User: The target is a chemoreceptor zinc-binding domain-containing protein from Acidithiobacillaceae: MQHLRAIAAHANYLKRVRACLAEEVACTCHKPHDRCDFGLWWYAEVFPRKADFSGEAQALIDSIDRIHRDFHGASQKIMELSAAGNTAEARRWETELMQHSNRLIQAILQLDDASIAP

The starting design is a 94-residue minibinder: SSKRRILERARESFDELKEEYRGVEYAEELVDILFAMLEEFFENGEFDFDKYEARLDEADEKMKDDEAAREFLRQAIRIFTLFLFMLIELKDDD

Where do they meet?

Model: Mainly along the target's first helix, from M1 to R18, and a later helix bearing I105, L109 and D113. Binder helices 2 to 4 and a loop cover this site. All structures and effects here are computed, by comparing predicted complexes, rather than measured. Each candidate carries binder substitutions and is judged against the template, the best design so far.

User: Should D to R at position 60 go into affinity maturation?

Model: It is optional; predicted binding seems unaffected, and the template stays. R60 gives up a hydrogen bond to the backbone of target M1 but forms a salt bridge with target D112, perhaps an even trade.

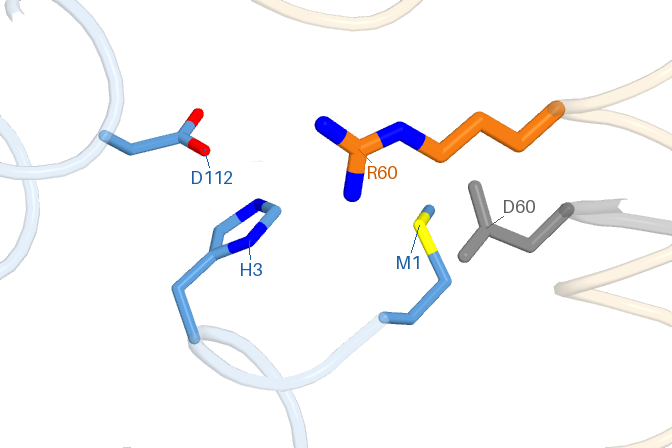
D to R at position 60 near target M1, H3 and D112, with the old side chain gray, the new orange and target residues blue. The close-ups each come from a single predicted structure, whose polar contacts are dashed; the text counts only contacts that most of the models share.

User: Does L to Y at position 84 make the binder less effective?

Model: Yes, far less in the prediction. Both residues touch target A11, but binder L56 loses target L4 and binder F85 loses target H10. Tyrosine may be too bulky here, pushing the helices out of alignment.

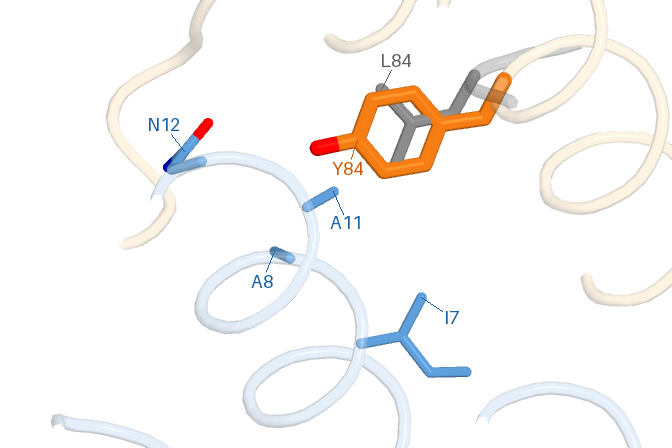
L to Y at position 84 near target I7, A8, A11 and N12.

User: Are K to S at position 3, F to I at 47 and F to Y at 49 likely to be harmful?

Model: No, they are predicted to help, and this candidate becomes the template. S3 removes a positive charge near target K15. I47 keeps the contact with target A8 and the backbone hydrogen bond to N12. Y49 leaves A8, still lies against target L4 and R5, and adds a hydrogen bond to M1's backbone. Binder L34 and M37 also reach L4. Less repulsion and closer packing may both contribute, but no single substitution can be credited.

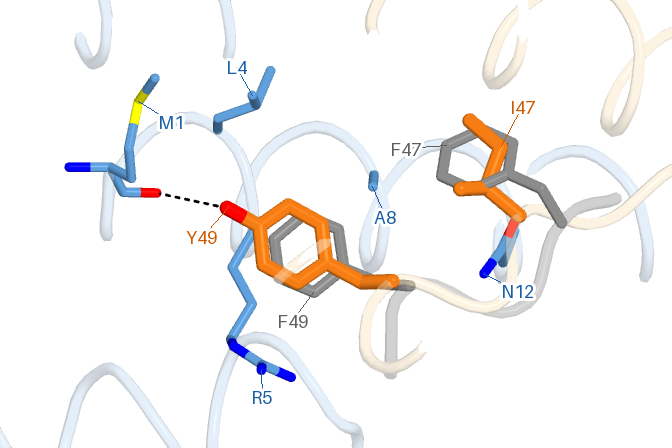
F to Y at position 49 and F to I at 47 near target M1, L4, R5, A8 and N12.

User: Does the variant with D to F at position 92 lose affinity?

Model: No, predicted affinity is preserved, so the template stands. This loop position goes from no lasting contact to touching target R18 and A22, apparently too peripheral to matter.

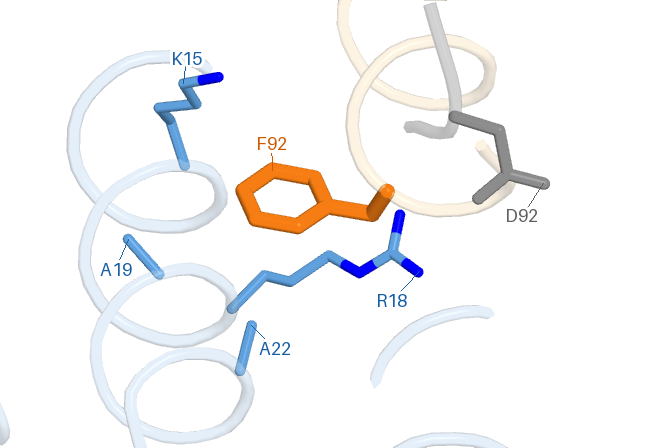
D to F at position 92 near target K15, R18, A19 and A22, with the old binder overlaid on the new pose.

User: Should F to Y at position 41, L to I at 56 and R to L at 70 go forward?

Model: No; they seem to undermine modelled binding. Y41 retains target A11 and K15, I56 retains target M1 and L4, and L70 loses only a faint touch. Elsewhere, despite some new packing, binder Y49 loses its hydrogen bond and F85 leaves target A11 and L14, which may explain the decline.

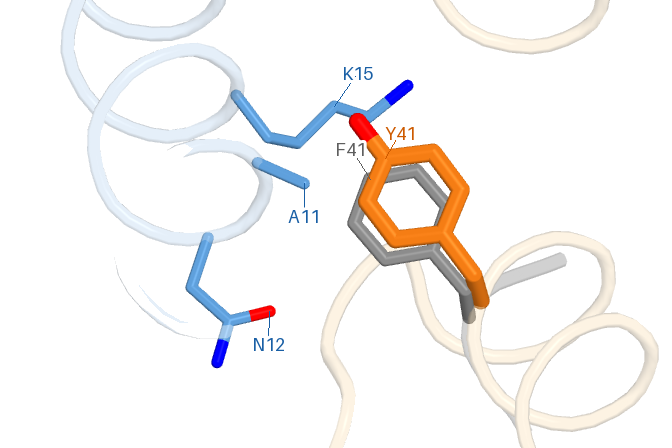
F to Y at position 41 near target A11, N12 and K15.

User: Does G to A at position 45 render the binder less effective?

Model: No, it is predicted to be equally effective and is not adopted. The added methyl turns a glancing loop contact with target K15 into packing, while binder F85 loses target A11.

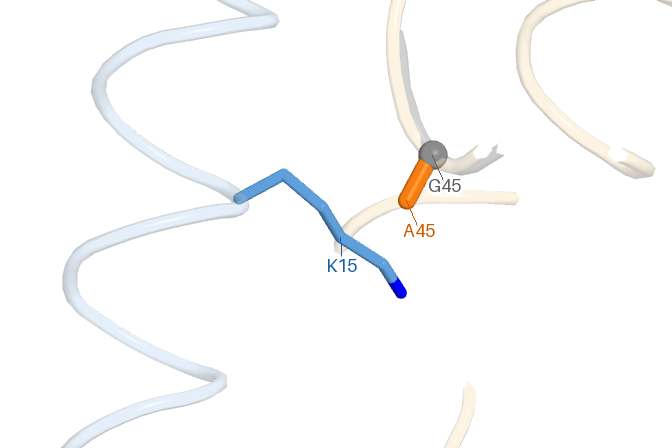
G to A at position 45 beside target K15.

User: Is I to V at position 88 likely to harm binding?

Model: No, the prediction is neutral, leaving the template unchanged. The shorter valine still reaches target A11 and L14, and the hydrogen bond to target R18 uses the binder's backbone, so it survives.

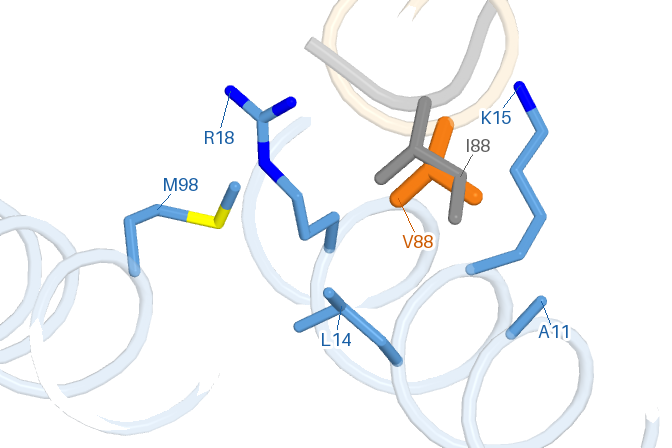
I to V at position 88 near target A11, L14, K15, R18 and M98.

User: Is affinity lost with K to R at position 91?

Model: No, computed affinity holds, and the template stays. The lysine only grazes target R18, whereas the arginine sits near both R18 and the target's own R91. Solvent may soften that repulsion.

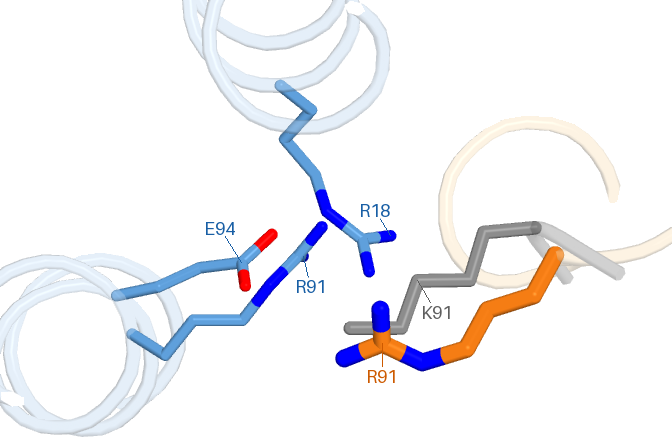
K to R at position 91 near target R18, R91 and E94.

User: Do T to L at position 81, F to Y at 85 and I to Q at 88 belong in the next round?

Model: No; they are predicted to weaken binding. L81 packs against target I7, I105 and L109, which threonine merely brushes. However, Y85 abandons target H10, A11 and L14 for N102, keeping I105. Q88 holds its contacts but puts an amide against nonpolar residues. Added polarity may be the cost, though the effects cannot be separated.

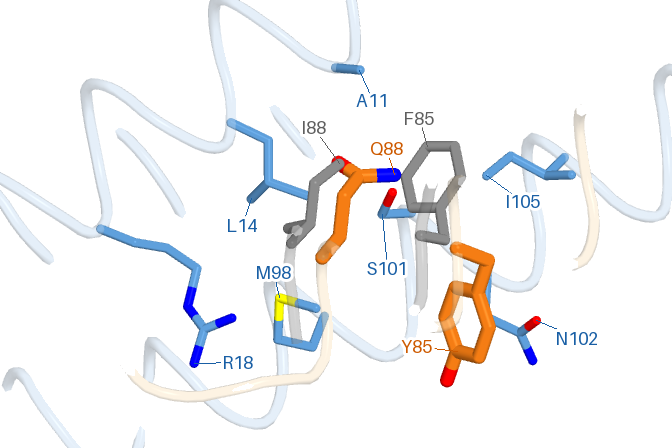
I to Q at position 88 and F to Y at 85 near target A11, L14, R18, M98, S101, N102 and I105.

User: Does I to D at position 47 make the binder less effective?

Model: Yes, according to the prediction. D47 keeps the old contacts and adds a hydrogen bond to target N12, while binder M37 loses target L4. Placing a carboxylate against target A8, where phenylalanine and isoleucine both fit, probably costs more than the bond returns.

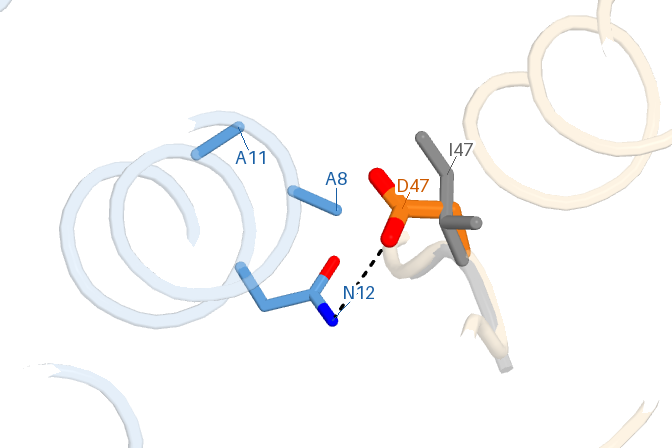
I to D at position 47 near target A8, A11 and N12.

User: Are L to I at position 30, F to L at 80 and F to L at 85 likely to be harmful?

Model: Yes, they are expected to hurt. I30 loses a faint contact with target M1, L80 hardly reaches target L4, and L85 leaves target H10, A11, L14 and I105, only skimming S101 and N102. The leucines probably fill too little of the space the rings occupy.

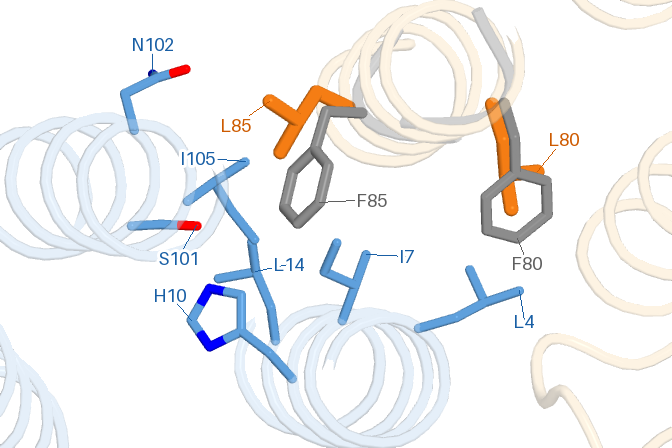
F to L at positions 85 and 80 near target L4, I7, H10, L14, S101, N102 and I105.

User: Does the variant with M to R at position 37, R to S at 70 and F to L at 80 lose affinity?

Model: Yes, predicted affinity falls. S70 gives up only a marginal contact, but R37 leaves target L4, L80 scarcely touches it, and binder L34 and L56 lose it too. Dismantling this hydrophobic cluster is the likely cause.

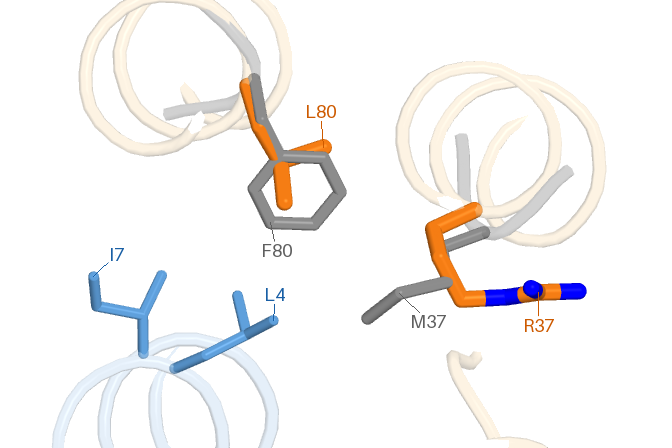
F to L at position 80 and M to R at 37 near target L4 and I7.

User: Should K to V at position 18, V to T at 31 and E to A at 71 advance?

Model: They are optional; modelled binding seems unaffected, and the template remains. None of these positions holds a target contact before or after.

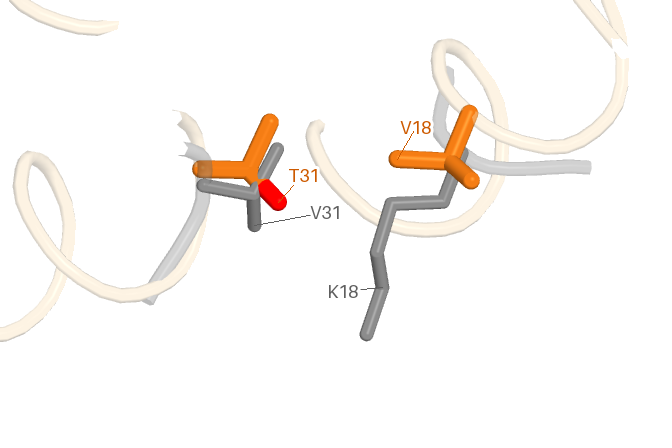
K to V at position 18 and V to T at 31, with no target residue close enough to draw.

User: Do L to F at position 34, F to W at 80 and E to A at 89 make the binder less effective?

Model: No, it is predicted to be about as effective, so they are not kept. F34 retains target L4, and W80 extends from L4 to target I7 and A8. A89 loses target M98 but forms a backbone hydrogen bond to R18, while binder M37 leaves L4. The larger rings seem to fit without a net gain.

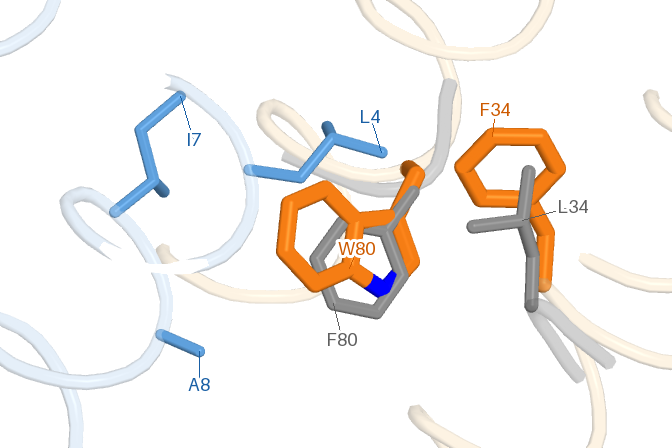
F to W at position 80 and L to F at 34 near target L4, I7 and A8.

User: Is T to W at position 81 likely to be harmful?

Model: No, it is predicted to be beneficial and becomes the template. Threonine barely reaches the target, whereas tryptophan rests on target I7 and I105 and hydrogen-bonds to N102. Its large ring, with a hydrogen-bond donor, seems suited to bridging the two target helices. Binder F85 shifts from target H10, A11 and L14 to M98, which binder I88 now touches too.

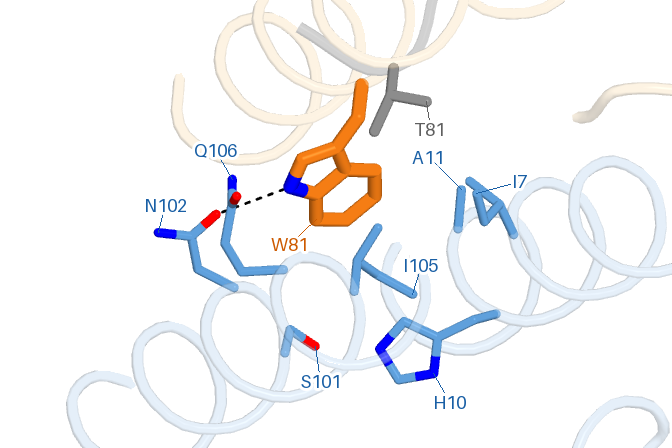
T to W at position 81 near target I7, H10, A11, S101, N102, I105 and Q106.

User: Does E to S at position 46 cost affinity?

Model: No, predicted affinity is maintained, and the template is unchanged. Packing against target N12 fades to a light touch, suggesting that this side chain contributes little.

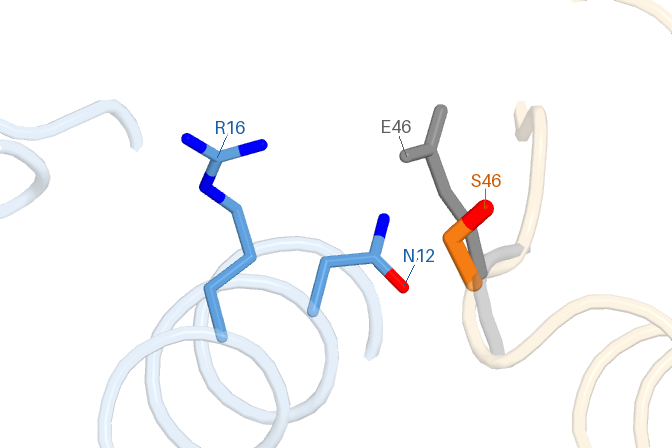
E to S at position 46 near target N12 and R16.

User: Should F to M at position 85, I to V at 88 and E to L at 89 go forward?

Model: No; predicted binding suffers. M85 trades target M98 and N102 for L14, V88 also loses M98, and L89 keeps the old contacts. Valine alone is tolerated in the earlier template, so losing the ring at 85 is a plausible cause, though unproven.

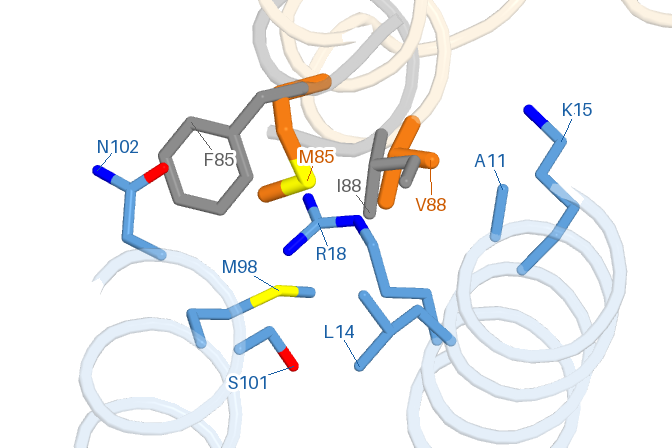
I to V at position 88 and F to M at 85 near target A11, L14, K15, R18, M98, S101 and N102.

User: On this template, does D to R at position 60 make the binder less effective?

Model: No, it is modelled as equally effective and is not adopted. Again, a salt bridge with target D112 replaces the hydrogen bond to target M1.

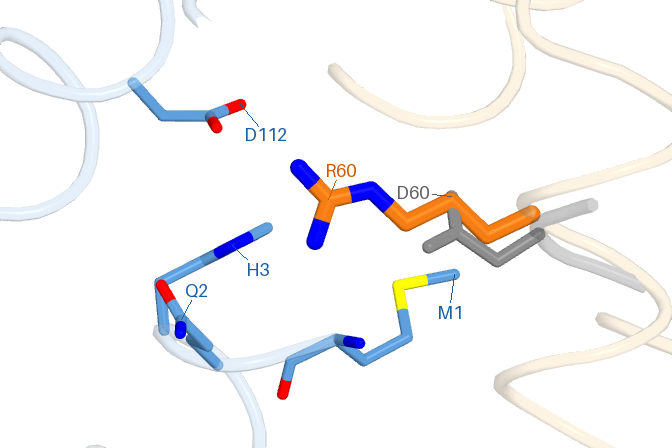
D to R at position 60 near target M1, Q2, H3 and D112.

User: And is D to F at position 92 likely to be harmful here?

Model: No, it is predicted to be neutral, and the template stays. This time neither residue makes a lasting target contact.

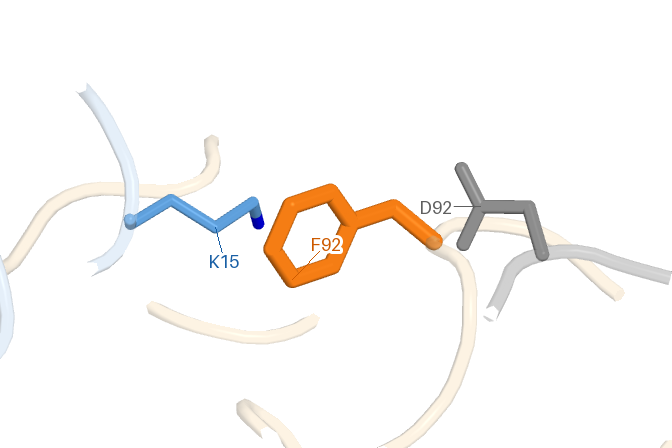
D to F at position 92 near target K15.

User: Which design is best overall?

Model: The one with S3, I47, Y49 and W81, which has a confidently modelled interface and is predicted to bind better than the start: SSSRRILERARESFDELKEEYRGVEYAEELVDILFAMLEEFFENGEIDYDKYEARLDEADEKMKDDEAAREFLRQAIRIFWLFLFMLIELKDDD

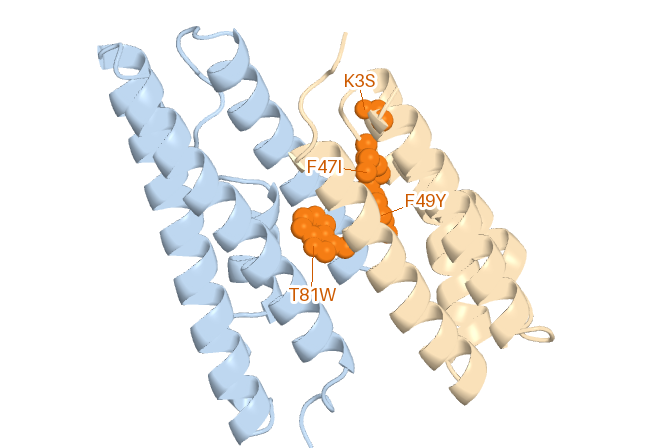
The final complex, with the target pale blue, the binder pale orange and side chains that differ from the start as orange spheres.

User: What does this target want from a binder?

Model: The predictions favor a hydrophobic core with polar anchors. Binder L34, Y49, L56 and an aromatic residue at 80 surround target L4. Position 47 suits a nonpolar side chain against target A8, and 84 suits leucine against A11. Tryptophan at 81 bridges the target helices, supported by phenylalanine at 85 and a branched hydrophobic residue at 88. Binder D50 and E53 pair with target R5, and binder R74 and R78 with target D113, although these pairs go untested.

The predictions argue against tyrosine at 84 and aspartate at 47. Less certainly, since these changes come in combinations, they discourage shrinking 80, replacing F85 or putting a charge at 37.